# Side-chain swaps in a minibinder for a Burkholderia helix-turn-helix domain-containing protein

Target sequence: LAAPSAFGAAEGARGSPEAGRLDRVLALIDTQFARPLQLAALARAAGLSERSLTRQFTRHLGESVGRYITRVRIGHACRLLTDTRMPVSVIAERSGFPNAANFNRQFKAARALTPLAYRQQFAGAGRAEREREAAPALEERSPSLAARPPQSTKTRQTRPTARSRQGK

Starting binder: MSYSNLIQKLKEIFDFPDDEMLKMLKKFLKKAKDNPELYKFLKNAYNILKKFYKKYKKKGNFYKIKRFKKKMAKFIQKILIKLAKQ

Computed backbone of the complex, before any changes:
């Protein structure tokens, strides 16, 4: 197999000042993706206007801030789906999605599988696959979790409350 | 685990926050032990990524970490796709 040593030797054209300003934004997203993240707070962390952050983030990261955050949240949800038996609705909430319906849609768009199907295919690798072969009745259970909204969906994505502060 | 499942899982692992991504990749190495060549390849990739992450996290160069993650993820996926076609 090819060795990945080339990545260690020549990686990383050294940055534009714009890329350096984005470091704080990326750190905030990595540590706080599961909480509401407001564009204004991210822009403030970069020392930029919201318009400039949006433009520079897309230029340097190749996608919008919002899409990037969704991708990180989906990755976190995938970890919870494979490493825990946590109900899907709870995973949605803990990954920062406003509700289970939004989570299911975004997850299927990102992974081409429902969250439950993803879990069935990837949880516990060989053990989960053996269990599925031996016990085919894995038709979604936990309607009680779906009956409770995993989080309040009020104003999470559009406007901060008057005293809203970006936690870390 | 089939190569198809491996490829999809690795694509998603690289979307994790950086420290979670490294933890998941390390766990994944343990599951690849049945294929020594794949294990060696993934272990080398993991070690390079971890060293790069530690170095540039100390420097606060998170953008450089994200670029490197994307390039490494694409490289690994290309290799695994080739292996899946064998």
């Amino acid at each position: 197999l090819a060795a990945p040593s080339a990545f260690g030797a020549a990686e990383g054209a050294r940055g534009s000042p714009e890329a350096g300003r984005l470091d704080r934004v990326l750190a905030l997203i990595d540590t706080q993706f599961a909480r509401p993240l407001q564009l204004a707070a991210l822009a403030r962390a970069a020392g930029l206007s919201e318009r400039s952050l949006t433009r520079q983030f897309t230029r340097h990261l190749g996608e919008s801030v919002g899409r990037y955050i969704t991708r990180v949240r989906i990755g976190h949800a995938c970890r919870l789906l494979t490493d825990t038996r946590m109900p899907v609705s709870v995973i949605a909430e803990r990954s920062g999605f406003p509700n289970a319906a939004n989570f299911n849609r975004q997850f299927k768009a990102a992974r081409a599988l429902t969250p439950l199907a993803y879990r069935q295919q990837f949880a516990g690798a060989g053990r989960a696959e053996r269990e599925r072969e031996a016990a085919p009745a894995l038709e979604e259970r936990s309607p009680s979790l779906a009956a409770r909204p995993p989080q309040s969906t009020k104003t999470r994505q559009t406007r901060p409350t008057a005293r809203s502060r970006q936690g870390k | 685990m089939s190569y198809s499942n491996l490829i999809q899982k690795l694509k998603e692992i690289f979307d994790f926050p950086d420290d979670e991504m490294l933890k998941m990749l390390k766990k994944f190495l343990k599951k690849a032990k049945d294929n020594p060549e794949l294990y060696k390849f993934l272990k080398n990739a993991y070690n390079i990524l971890k060293k790069f992450y530690k170095k540039y996290k100390k420097k606060g160069n998170f953008y450089k970490i994200k670029r490197f993650k994307k390039k490494m993820a694409k490289f690994i996926q290309k290799i695994l796709i080739k292996l899946a076609k064998q």

All structures and binding outcomes here are computed predictions, not measurements.

Variant 1. Phe62Tyr changes a residue in the binder's helix 4 that lies against target Asp23, Leu26 and Ala27. With this swap, the starting design is predicted to be outperformed, and the variant becomes the working design. Tyrosine keeps the Leu26 and Ala27 contacts and a backbone hydrogen bond to Asp23. The binder also repositions, bringing its Pro17 and Glu20 against target His76, so the gain may arise away from the added hydroxyl.

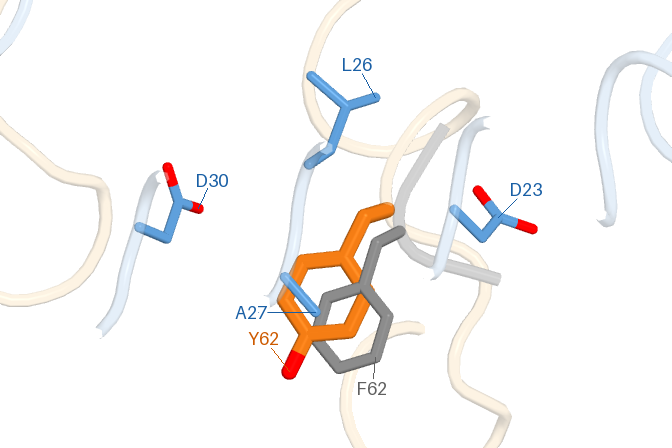
Phe62Tyr beside target Asp23, Leu26, Ala27 and Asp30, with the old side chain gray, the new one orange and target residues blue. Throughout, dashed lines are the polar contacts of just the one model drawn; the text follows the consensus of the predictions, so the two can differ.

Variant 2. Asn61Glu alters a binder loop residue that only grazes target Asp23. Predicted affinity increases over the working design, and the swap is kept. Glutamate is just as peripheral, so the contacts do not explain the gain.

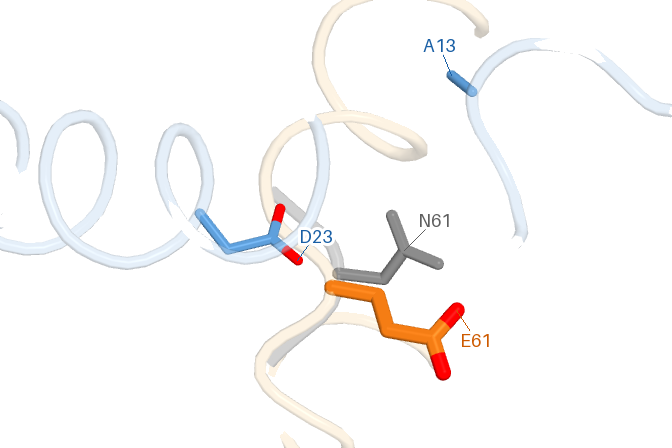
Asn61Glu with target Ala13 and Asp23.

Variant 3. Phe16Met comes with Lys58Pro. The binder's loop residue Phe16 rests on target Gly75, Cys78 and Arg79, while Lys58, in helix 3, has no lasting target contact. Relative to the working design, the pair is predicted to bind better, and both stay. Methionine retains Gly75 and Arg79 but lets go of Cys78, and proline remains off the interface. A flexible chain may fit this helical surface more easily than a ring, though neither swap is tested alone.

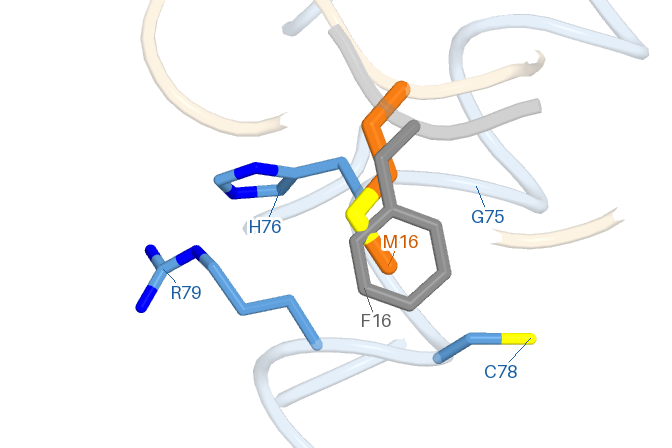
Phe16Met with target Gly75, His76, Cys78 and Arg79.

Variant 4. Asn5Gln, Pro17Tyr and Phe68Lys arrive together. The original residues respectively brush target Gln121, nestle against Phe33 and Val72, and touch Phe7. This binder is predicted to engage far less tightly than the working design, and is dropped. No reliable bound arrangement emerges. Replacing a compact proline or putting a charge beside Phe7 could be costly, but the effects cannot be separated.

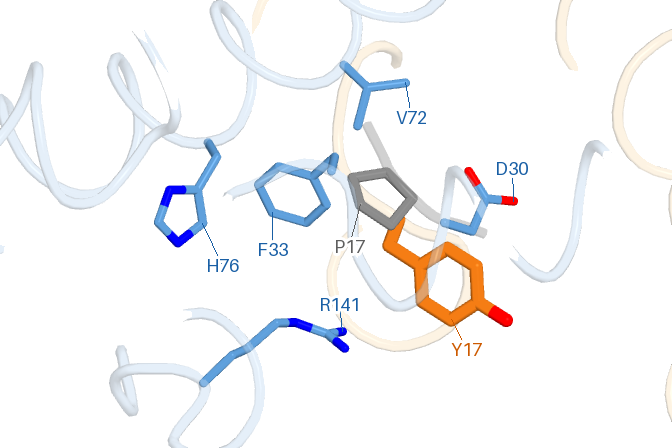
Pro17Tyr with target Asp30, Phe33, Val72 and His76.

Variant 5. Glu12Asp, Tyr62Met and Lys66Ala are combined. Binder Glu12, in helix 1, forms a salt bridge with target Arg111 and a hydrogen bond with Tyr118. Tyr62 covers target Asp23, Leu26 and Ala27, and Lys66 touches Leu26 and pairs with Asp30. The variant likely ranks above the working design as a binder, and replaces it. Aspartate keeps both polar links and adds target Cys78, methionine extends to Asp30, and alanine gives up the salt bridge. Slimmer side chains may allow closer seating, but the credit belongs to the set.

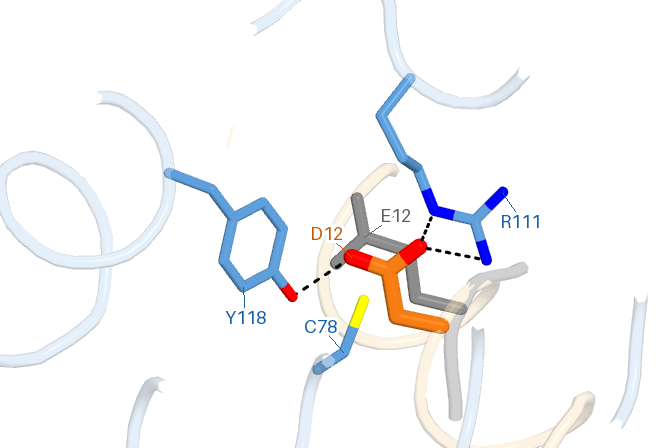
Glu12Asp with target Cys78, Arg111 and Tyr118.

Variant 6. Lys9Leu accompanies Lys30Arg. Binder Lys9 hydrogen-bonds to target Thr82 and leans on Phe122, while Lys30, in helix 2, makes no regular contact. If tested, the pair is expected to come out about level with the working design, which stays. Leucine keeps Phe122 but cannot make the hydrogen bond, and arginine merely skims target Glu129. That bond may be worth little.

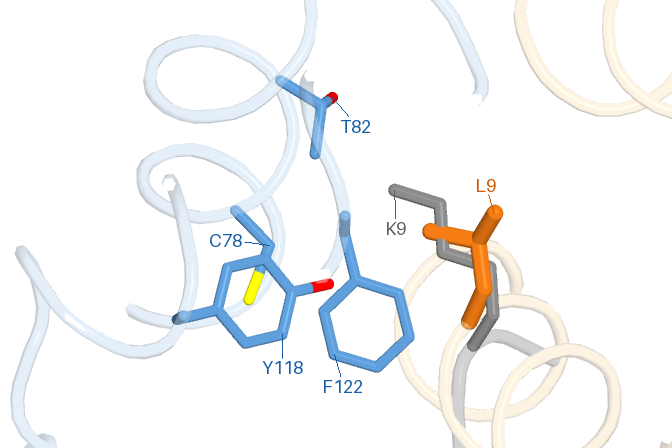
Lys9Leu with target Cys78, Thr82, Tyr118 and Phe122.

Variant 7. Phe68Met replaces the helix 4 ring that meets target Phe7. The working design is predicted to be roughly matched, so the swap is not adopted. Methionine also reaches Phe7, suggesting that this contact needs no aromatic partner.

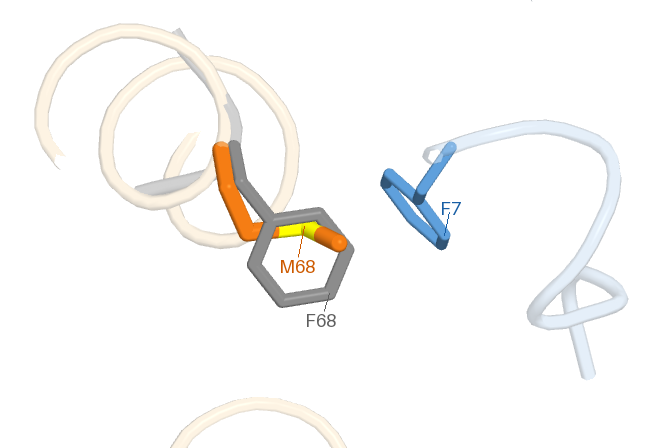
Phe68Met with target Phe7.

Variant 8. Phe68Tyr adds a hydroxyl to that same ring beside target Phe7. Computed affinity is essentially maintained, and the working design stands. Tyrosine contacts target Ala10 instead, while binder Met72 meets target Pro4. This patch seems to accept alternative contacts.

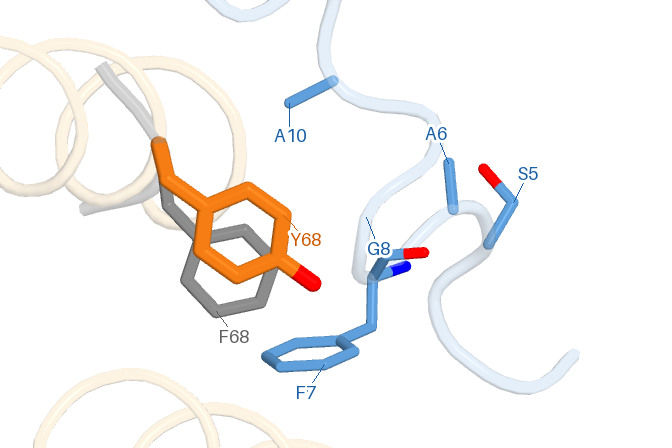
Phe68Tyr with target Ser5, Ala6, Phe7, Gly8 and Ala10.

Variant 9. Tyr63Leu changes a helix 4 residue set among target Ala19, Leu26, His60 and Leu61, with a backbone hydrogen bond to Asp23. It probably binds about the same as the working design, and is left aside. Although the binder moves, leucine preserves all these contacts, so nonpolar bulk seems to matter more than the ring or hydroxyl.

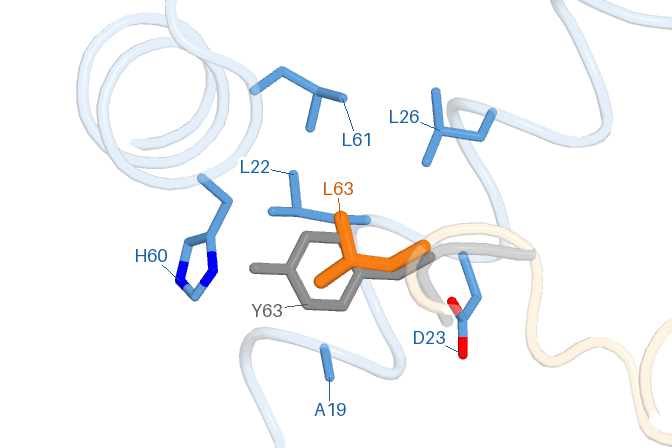
Tyr63Leu with target Ala19, Leu22, Asp23, Leu26, His60 and Leu61.

Variant 10. Lys9Leu now appears alone, at the helix 1 position touching target Thr82 and Phe122. This binder is modelled to engage about as tightly as the working design, which is retained. Again the Phe122 contact survives without the Thr82 bond. Leucine's hydrocarbon may make up for whatever that bond supplies.

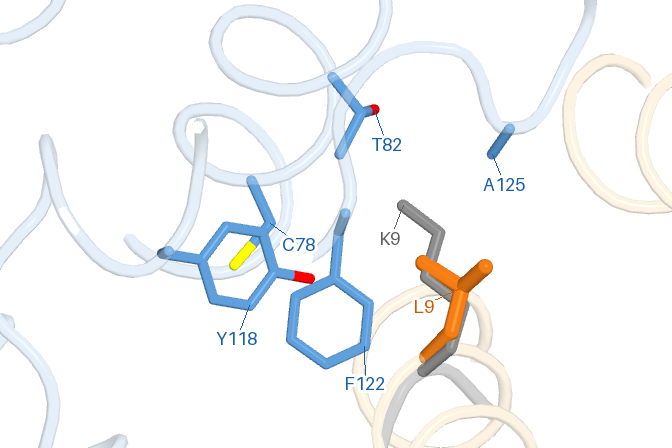
Lys9Leu with target Cys78, Thr82, Tyr118, Phe122 and Ala125.

Variant 11. Phe68Ser puts a small polar group where the binder's ring meets target Phe7. The variant likely ranks alongside the working design as a binder, and is not kept. Serine hardly reaches target Phe7 or Glu11. Together with the methionine and tyrosine results, this suggests that position 68 contributes little.

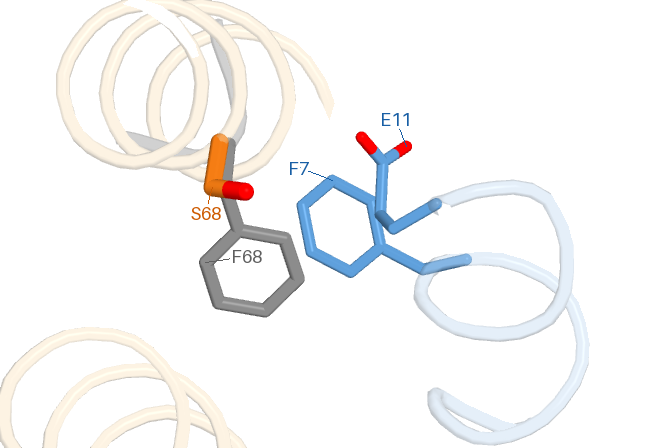
Phe68Ser with target Phe7 and Glu11.

Variant 12. Gln8Ile, Phe52Lys and Tyr63Ile are made together. Binder Gln8 lies against target Phe122, Phe52 in helix 3 has no persistent target contact, and Tyr63 sits among Ala19, Leu26, His60 and Leu61. If tested, the variant is expected to finish behind the working design, so it is discarded. Binder Ile8 nearly loses Phe122, Lys52 stays clear of the target, and Ile63 gains Leu22 but loses His60 and Leu61. Isoleucine's early branching may limit its reach, or the new lysine may unsettle the fold.

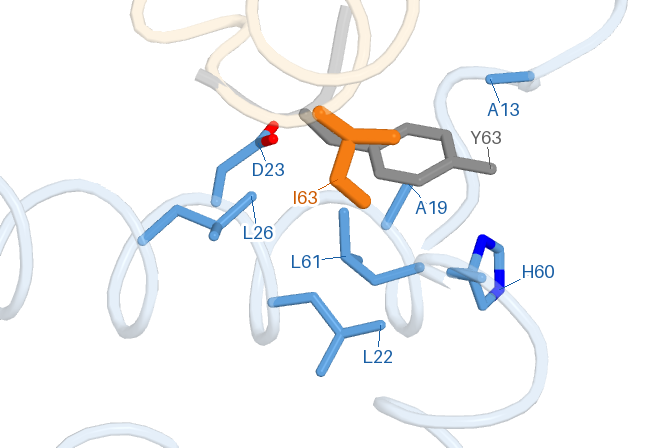
Tyr63Ile with target Ala19, Leu22, Asp23, Leu26, His60 and Leu61.

Variant 13. Asn44Ser shortens a helix 3 residue with no consistent target partner. The variant is predicted to roughly equal the working design, and does not replace it. Serine picks up target Pro4, a contact apparently too minor to matter.

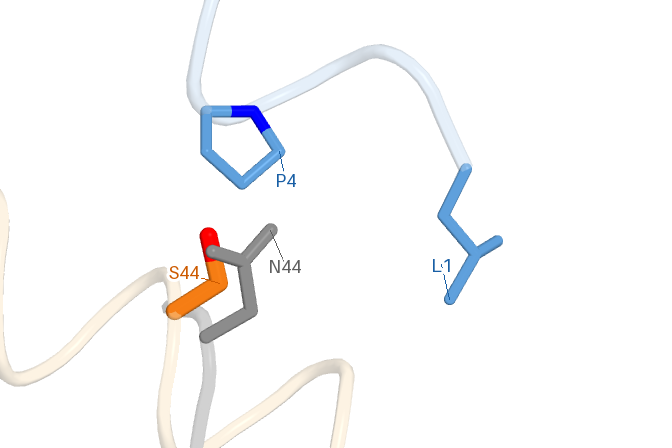
Asn44Ser with target Leu1 and Pro4.

Variant 14. Phe52Leu on its own changes the helix 3 ring that stands off the target. Predicted affinity decreases from that of the working design, and phenylalanine stays. Leucine makes no lasting contact either, but binder Met62 loses target Asp30. The ring may support the binder's own fold, which would also fit the setback in the variant containing Phe52Lys.

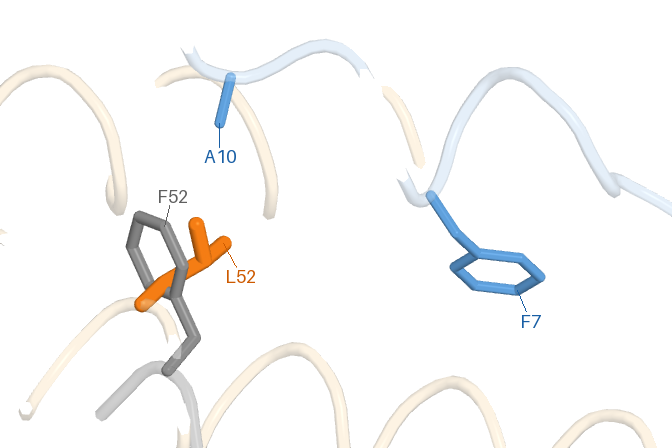
Phe52Leu with target Phe7 and Ala10.

Variant 15. Asp19Leu joins Tyr63Leu. Binder Asp19, in helix 2, lies off the interface, while Tyr63 contacts target Ala19, Leu26, His60 and Leu61. The pair probably binds much like the working design, which remains in place. Binder Leu19 finds no partner, and Leu63 keeps tyrosine's contacts while adding target Leu22. Leucine again appears an adequate substitute here.

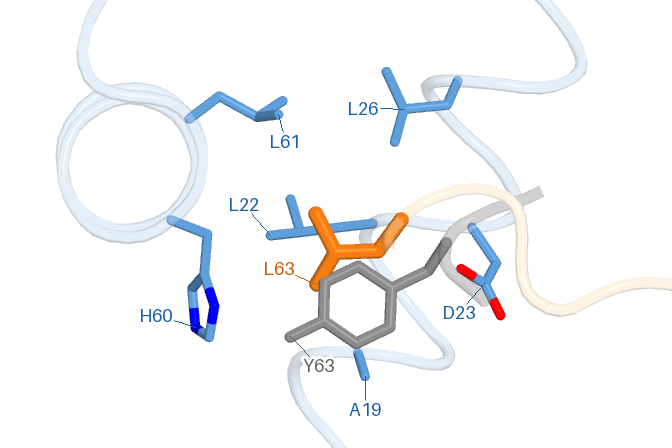
Tyr63Leu with target Ala19, Leu22, Asp23, Leu26, His60 and Leu61.

Variant 16. Asn5His is paired with Ile48Trp. Binder Asn5 hydrogen-bonds to target Gln121 and touches Phe122, while Ile48, in helix 3, grazes target Ala3. This binder is predicted to engage far less tightly than the working design, and is set aside. Histidine keeps Phe122 but loses the hydrogen bond, and tryptophan has no stable target contact. The binder shifts, taking its Met62 off target Leu26 and Ala27 and bringing its Lys11 near the like-charged target Arg111. Tryptophan's bulk may distort the helical bundle, though either swap could be responsible.

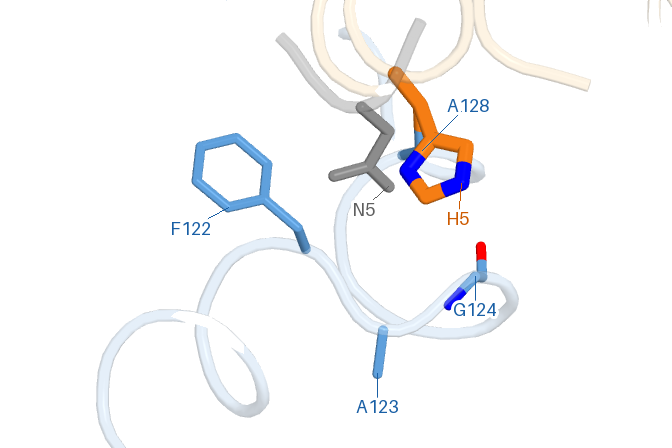
Asn5His with target Phe122, Ala123, Gly124 and Ala128, the old binder overlaid on the new pose.

The best design overall is variant 5, which is predicted to bind far better than the start. It carries Glu12Asp, Phe16Met, Lys58Pro, Asn61Glu, Phe62Met (by way of tyrosine) and Lys66Ala.

Final binder: MSYSNLIQKLKDIFDMPDDEMLKMLKKFLKKAKDNPELYKFLKNAYNILKKFYKKYKPKGEMYKIARFKKKMAKFIQKILIKLAKQ

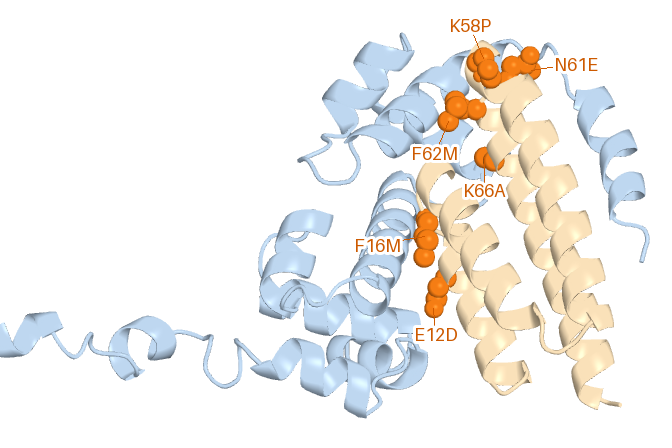
The final complex, with the target pale blue, the binder pale orange and side chains that differ from the start as orange spheres.

For this target, the predictions favor acidic side chains facing its arginines: binder Asp12 and Asp15 at Arg111, Asp15 also at Arg71, and Glu20 at Arg79. Between these sit the binder's nonpolar Met16, against target Gly75 and Arg79, and compact Pro17, against Phe33, Val72 and His76. Positions 15 and 20 are never varied, so their importance is inferred from contacts alone.

Around target Leu26, the favored arrangement is methionine at binder position 62 and tyrosine or leucine at 63, reaching target His60 and Leu61, with both positions making backbone hydrogen bonds to Asp23. Binder positions 9, 44 and 68 tolerate the swaps tried singly there, without predicted gain.

The predictions argue against replacing binder Phe52, even though it lies off the interface. They also discourage isoleucine at 63, bulky rings at 17 or 48, lysine at 68 and replacing Asn5, although each of these is seen only alongside other swaps.